The surface this nanobody covers on its target, a PPOX class F420-dependent enzyme from Actinomycetes, combines a helix near the N-terminus with neighboring strands and the C-terminal tail. Every structure and effect reported here rests on a computed assessment of the interface, not on measurement.

Target sequence: MPTPPLPPDAVELLRRPNPAVMATLRADGAPASAATWYLWQDDGRVLLNLDATRVRLGHLRRDPRVSLTVLDAESWYTHLTLVGRVVELREDHGLADIDRLSRHYGGQPYADRTSPRWSAVVEVERWHGWGEQRA

Starting nanobody: DVQLVESGGGLVQAGGSLRLSCAASGFTFSSNHMYWGRQAPGKGREWVSFIKADGSRTAYASSVKGRFTISRDNAKNTLYLQMNNLKPEDTALYYCAKRKGSSWREENFSWGQGTQVTVSS

The predicted pose of the binder on its target:
């Protein structure tokens, strides 16, 4: 798997509000996966945001390893996987981070103003991509 | 079999412009996304720009966005890079590239031999 920096077309894909799946590790080492919003940041890190009650948040507190698969919404045959680790886990006070994600994906701030949320900042260590391109 | 031949490099004063060309052969150009990369003295190779096979989507490294424009002419099998407002830090050997297949692994890119761009202050 290559390391960053990613080529410009991969970054362009990541900047769009594409469907994504995150993978985390359970206490017994078994994989867990779930659909998620993500935000590609200018520093090459990924912002994730989770309701405080999500089992995946407990996984990340114990084991920071994470992967994120992003599917091009126009064609799922183009997709990109980021492999990395959470380098910051913080409470989303004031819901600022979930609002960034909600506006990015849906154009509006996040509707639930009361449920506590946590942000995870992922440093990308390796990546690979697959795309509908011909030689 | 794949050939990528860059041209149009040279010496230019800061603030100036250059247009690079990449002549492609040995593959179906119009079915391939195309890329520009560059390598400055003492540095690793870095990506500069991307254009989709049909020309409908482009992307740029942040250091060149707003100054460089990638384009392609699929009838002439030619890729272009228009470089405006050039800076001394743009001095590099510029390469065009294509992916060999669907994987984005570094070893899965074909690269040209490059054309030198030197920007004097």
């Amino acid at each position: 798997m290559p390391t960053p920096p990613l080529p410009p077309d991969a970054v362009e894909l990541l900047r769009r509000p594409n469907p994504a799946v995150m993978a985390t590790l359970r206490a017994d080492g078994a994989p867990a996966s779930a659909a998620t919003w993500y935000l590609w940041q200018d520093d090459g890190r990924v912002l994730l945001n989770l309701d405080a009650t999500r089992v995946r948040l407990g996984h990340l507190r114990r084991d920071p390893r994470v992967s994120l698969t992003v599917l091009d919404a126009e064609s799922w045959y183009t997709h990109l996987t980021l492999v990395g680790r959470v380098v910051e886990l913080r409470e989303d006070h004031g819901l600022a981070d979930i609002d960034r994600l909600s506006r990015h994906y849906g154009g509006q701030p996040y509707a639930d103003r009361t449920s506590p949320r946590w942000s995870a900042v992922v440093e990308v260590e390796r990546w690979h991509g697959w795309g509908e391109q011909r030689a | 079999d794949v050939q990528l031949v860059e041209s149009g490099g040279g010496l230019v004063q800061a603030g100036g412009s250059l247009r690079l060309s990449c002549a492609a052969s040995g593959f179906t150009f119009s079915s391939n996304h195309m890329y520009w990369g560059r390598q400055a003295p003492g540095k690793g190779r870095e990506w500069v720009s991307f254009i989709k096979a049909d020309g409908s989507r482009t992307a740029y490294a942040s250091s060149v966005k707003g100054r460089f424009t990638i384009s392609r002419d699929n009838a002439k099998n030619t890729l272009y890079l228009q470089m405006n407002n050039l800076k001394p830090e743009d001095t590099a050997l510029y390469y065009c590239a294509k992916r060999k297949g669907s994987s984005w692994r570094e070893e899965n890119f074909s690269w040209g031999q490059g054309t030198q761009v030197t920007v004097s202050s």

Numbering is sequential along each chain and follows no antibody scheme. At the start, the binder's Tyr35, Trp47, Phe50, Arg57 and Ala59 meet the target between Pro7 and Glu12. In CDR3, Ser102 to Trp104 lie along target Gly129 to Gly131, while binder His33 and Arg99 touch Gln133 in the tail.

The thing to know about N32D is that it weakens the predicted interaction with the target. Asn32, in CDR1, only grazes target Gln133, yet with aspartate the binder cannot be placed reliably. The added negative charge may be unwelcome here, though so faint a contact explains little.

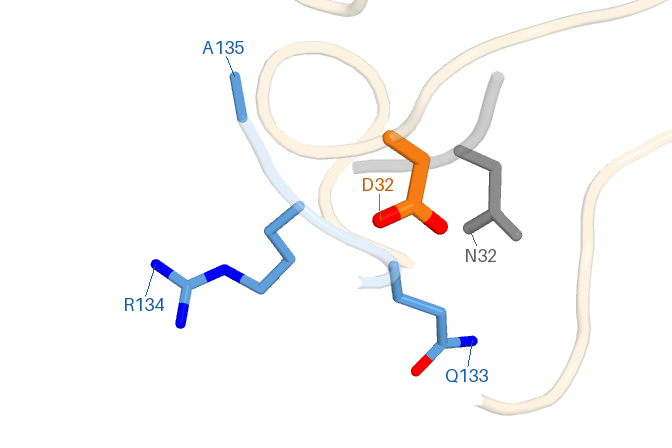
N32D near target Gln133, Arg134 and Ala135, with the old side chain gray, the new one orange and target residues blue. Only one of the repeated predictions is pictured each time, with dashes for its possible hydrogen bonds; the description keeps to bonds found in a majority of the models.

Should F27M be made, recognition of the target is expected to continue essentially unaltered. Neither phenylalanine nor methionine at this CDR1 position keeps in contact with the target, which probably accounts for the indifference. The parent sequence keeps Phe27.

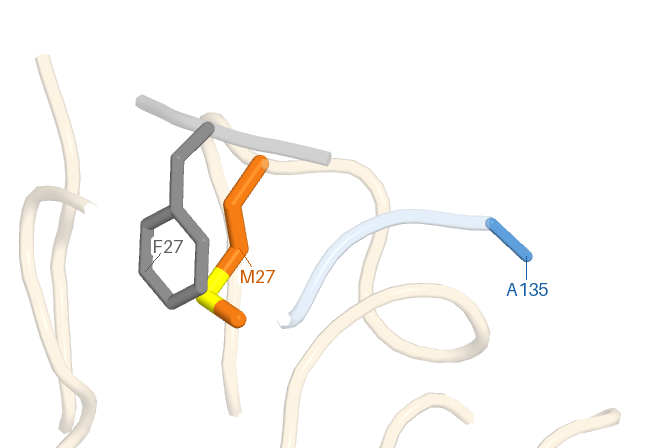
F27M, shown with target Ala135.

Applied to this binder, N32H is predicted to be neutral for binding. Histidine brushes target Gln133 as lightly as asparagine does, so its ring appears to add nothing, and the variant is set aside.

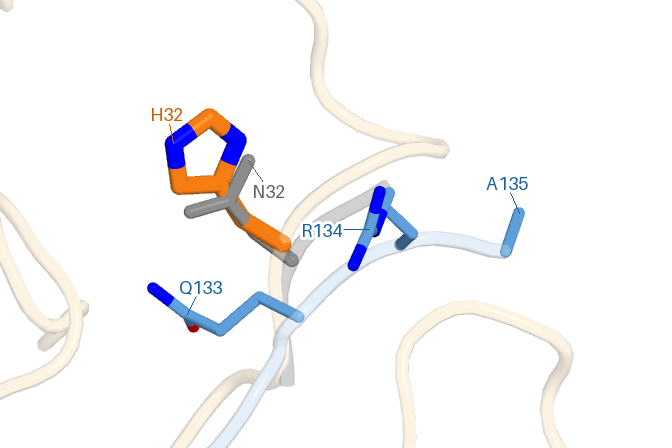
N32H, shown with target Gln133, Arg134 and Ala135.

The point about N32W and S103Y together is that they weaken the modelled interaction. In the parent sequence, Asn32 skims target Gln133 and Ser103 rests against target Trp130; the variant has no dependable placement. Either large ring could crowd the interface, but their effects cannot be separated, and both are dropped.

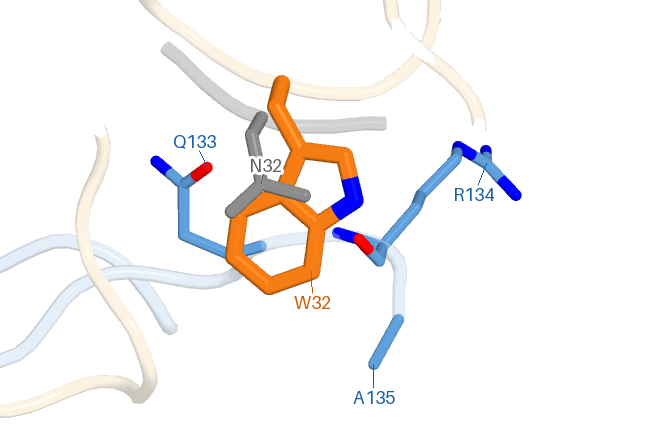
N32W, shown with target Gln133, Arg134 and Ala135.

Should F50Y and F109Y be made together, recognition is predicted to improve. In CDR2, Tyr50 retains phenylalanine's packing against target Pro8 and Asp9. In CDR3, Tyr109 just reaches target Pro7, whereas Phe109 has no lasting contact. Elsewhere, binder Arg99 gains a salt bridge to target Asp9 and a backbone hydrogen bond to target Gln133, against which binder Asn32 now settles. The added hydroxyls may suit this polar neighborhood while preserving the rings, though neither replacement can take the credit alone. This variant becomes the parent sequence.

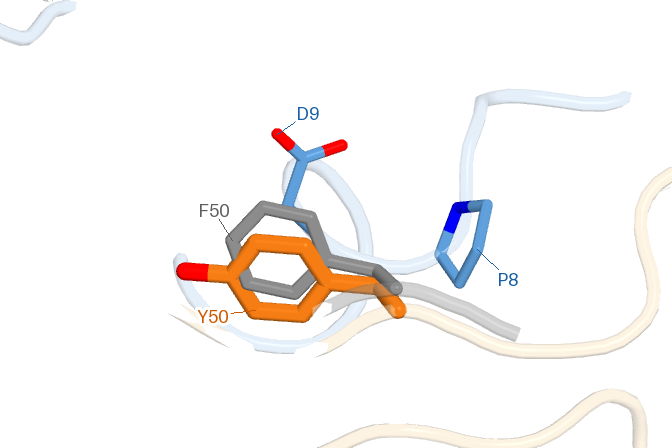
F50Y, shown with target Pro8 and Asp9.

Applied to this parent sequence, Y35N is predicted to be severely detrimental to binding. Tyr35, in CDR1, lies against target Asp9 and hydrogen-bonds to it, and with asparagine no convincing arrangement of the complex emerges. Asparagine can also form hydrogen bonds, but it is probably too short to stand in for the ring. Tyr35 stays.

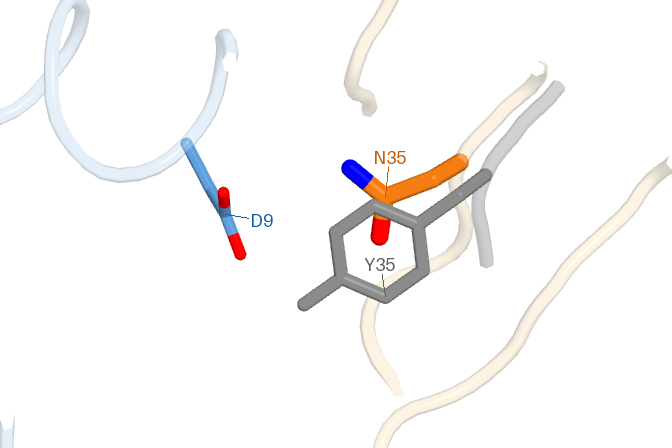
Y35N, shown with target Asp9.

The thing to know about A59V is that it strengthens the computed interaction. Ala59, in CDR2, touches target Pro8 and Glu12; valine keeps both and adds target Val11, suggesting that its branched, nonpolar side chain fills space along the helix. The surrounding contacts shift too: binder Tyr35 gains target Pro8, binder Trp104 gains target Pro7, and binder Tyr50 trades target Asp9 for Glu12. Target Gln133 loses its packing with binder Asn32 and its backbone hydrogen bond with binder His33. A59V joins the parent sequence.

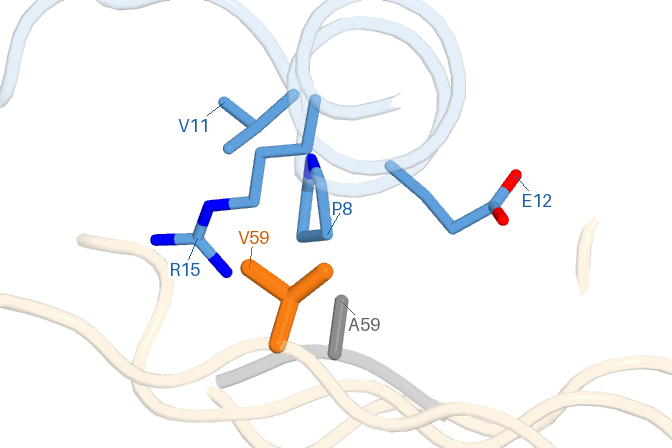
A59V, shown with target Pro8, Val11, Glu12 and Arg15.

Should Y50V be made, recognition is expected to deteriorate sharply. Binder Tyr50 spans target Pro8 and Glu12, whereas valine reaches only Pro8, and binder Val59 loses its own contact with that proline. A small branched side chain seems unable to cover the helix as the ring does, and the parent sequence stands.

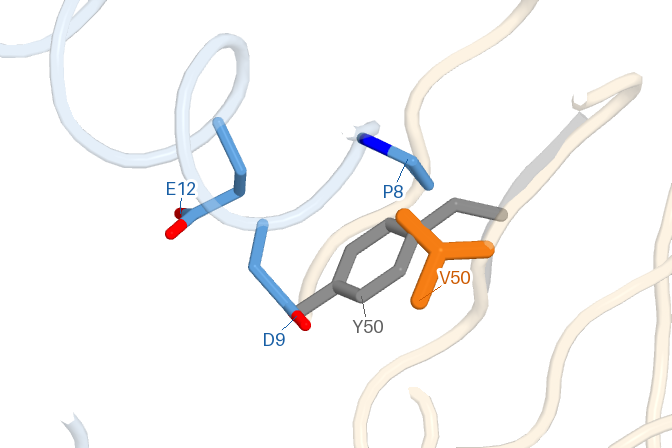
Y50V, shown with target Pro8, Asp9 and Glu12.

Applied at the same position, Y50K is predicted to be highly detrimental to binding. Lysine lies against target Pro8 and Asp9, instead of Pro8 and Glu12, and forms salt bridges with both acidic residues. These apparently cannot make up for the lost ring. Taken with the valine result, this points to a need for a broad aromatic surface, and Tyr50 is retained.

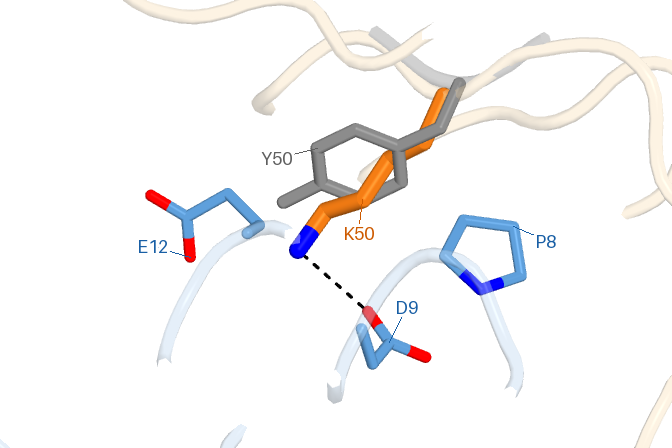
Y50K, shown with target Pro8, Asp9 and Glu12.

What matters about N32R is that it leaves the predicted interaction much as it is. Binder Asn32 by now only skims target Arg134 and Ala135. Arginine leans on target Gln133, and binder His33 recovers its backbone hydrogen bond there. Extra contact with this possibly mobile tail seems to be worth little, and the replacement is not kept.

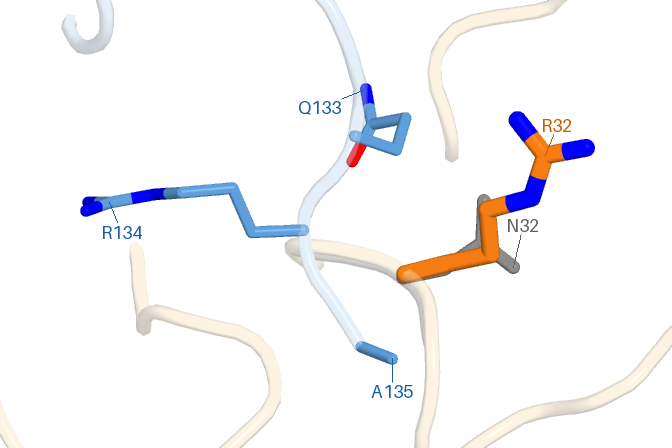
N32R, shown with target Gln133, Arg134 and Ala135.

Should S103A be made, modelled recognition continues about the same. Alanine sits against target Trp130 just as serine does, so the hydroxyl at this CDR3 position appears dispensable. The parent sequence keeps serine.

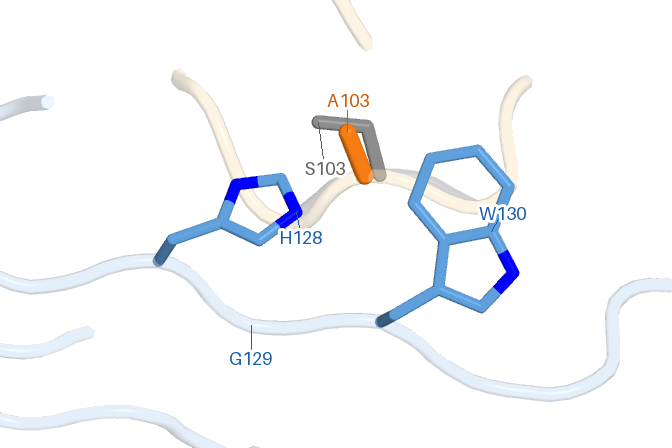
S103A, shown with target His128, Gly129 and Trp130.

Applied to CDR1, S31D is predicted to be neutral for binding. Binder Ser31 has only glancing contact with target Arg134 and Ala135. Aspartate packs against that arginine, but no salt bridge appears despite the opposite charges. The variant is not carried forward.

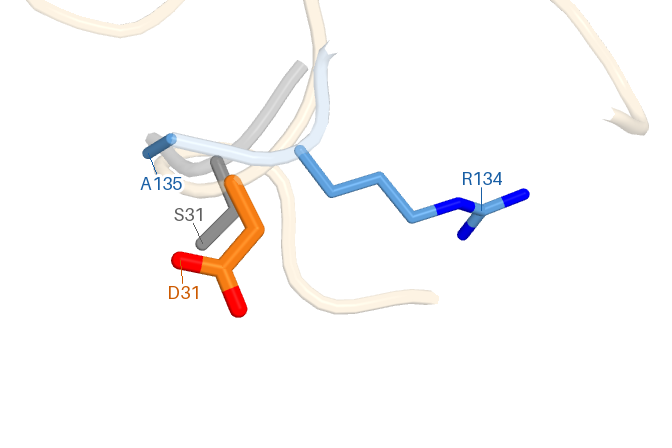
S31D, shown with target Arg134 and Ala135.

The thing to know about R57Y combined with W104F is that it greatly weakens the predicted interaction. In the parent sequence, Arg57 of CDR2 forms salt bridges with target Glu12 and Glu74. Binder Trp104 nestles among the target's Pro7, Asp9, Ala10, Thr78, Leu80, Trp127, Gly129 and Trp130, with a backbone hydrogen bond to Gly129. The variant cannot be positioned with confidence. Tyrosine removes the charge and phenylalanine offers a smaller ring, so either or both could be responsible. Neither is kept.

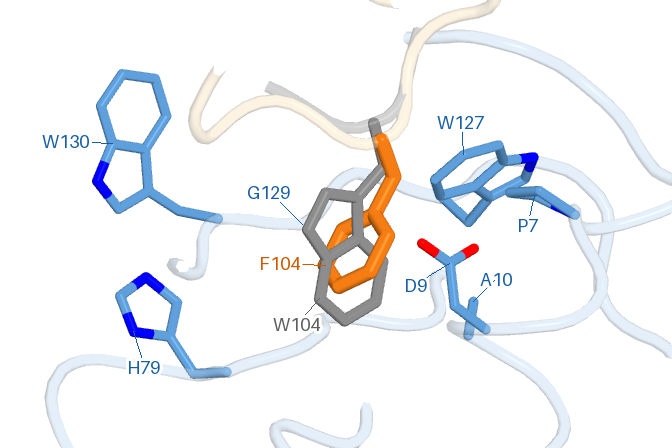
W104F, shown with target Pro7, Asp9, Ala10, His79, Trp127, Gly129 and Trp130.

Should H33K be made, recognition is predicted to deteriorate. His33, in CDR1, scarcely meets target Asp9. Lysine forms a salt bridge with it and touches target Ala135, while binder Tyr50 regains contact with that aspartate. These gains do not explain the decline, although lysine might compete with binder Arg99 for the same carboxylate. His33 remains.

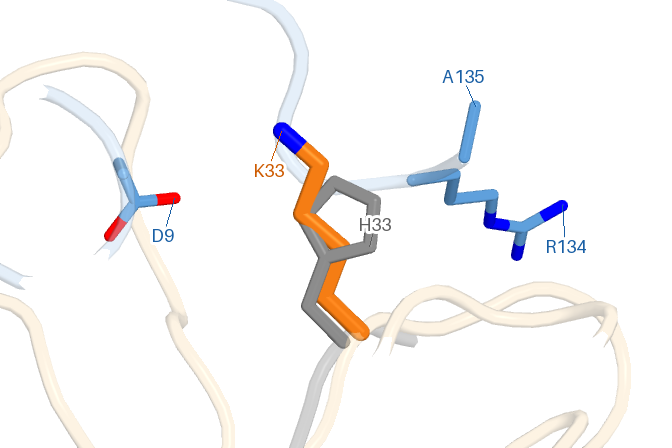
H33K, shown with target Asp9, Arg134 and Ala135.

Applied on its own, R57K is predicted to be strongly detrimental to binding. Binder Arg57 packs against target Glu12 and Arg16, despite the latter's like charge, and pairs with target Glu12 and Glu74. Lysine retains only the packing against Glu12 and forms neither salt bridge. Positive charge alone seems insufficient, probably because joining the two glutamates takes arginine's reach and broad guanidinium group. The parent sequence is unchanged.

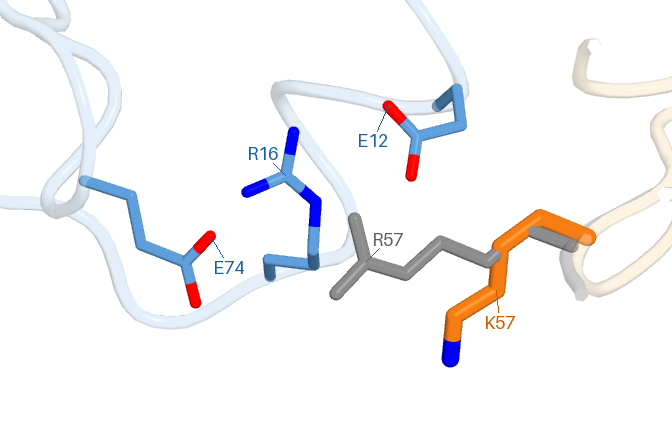
R57K, shown with target Glu12, Arg16 and Glu74.

The best design overall carries F50Y, A59V and F109Y: DVQLVESGGGLVQAGGSLRLSCAASGFTFSSNHMYWGRQAPGKGREWVSYIKADGSRTVYASSVKGRFTISRDNAKNTLYLQMNNLKPEDTALYYCAKRKGSSWREENYSWGQGTQVTVSS

It is predicted to bind far better than the starting nanobody, with moderate confidence in the modelled interface. In this complex, binder Tyr109 hydrogen-bonds to target Asp9.

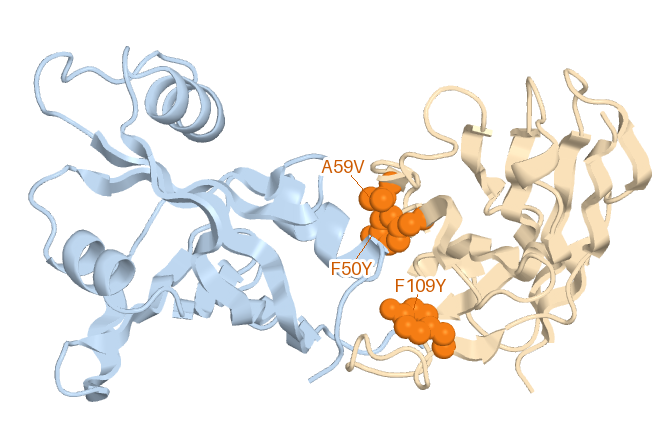
The final complex, with the target pale blue, the binder pale orange and side chains that differ from the start as orange spheres.

The predictions favor a binder that closely covers the target's helix from Pro8 to Glu12, with an aromatic ring at position 50 and valine's modest nonpolar bulk at 59. They also favor well-fitted partners for the acidic residues: binder Tyr35, Arg99 and Tyr109 around target Asp9, and arginine at 57 for target Glu12 and Glu74. Binder Trp47 covers the target's Pro7 and Pro8, Trp104 links helix to strands, and Ser102 pairs with the tail's backbone, though none of these is tested alone.

The replacements tried at binder positions 27, 31, 32 and 103 bring no predicted gain. The changes to avoid are a short side chain at 35, loss of the ring at 50, aspartate at 32, bulky rings at 32 and 103 together, and lysine at 33, 50 or 57. On this surface, shape appears to count for more than an added salt bridge.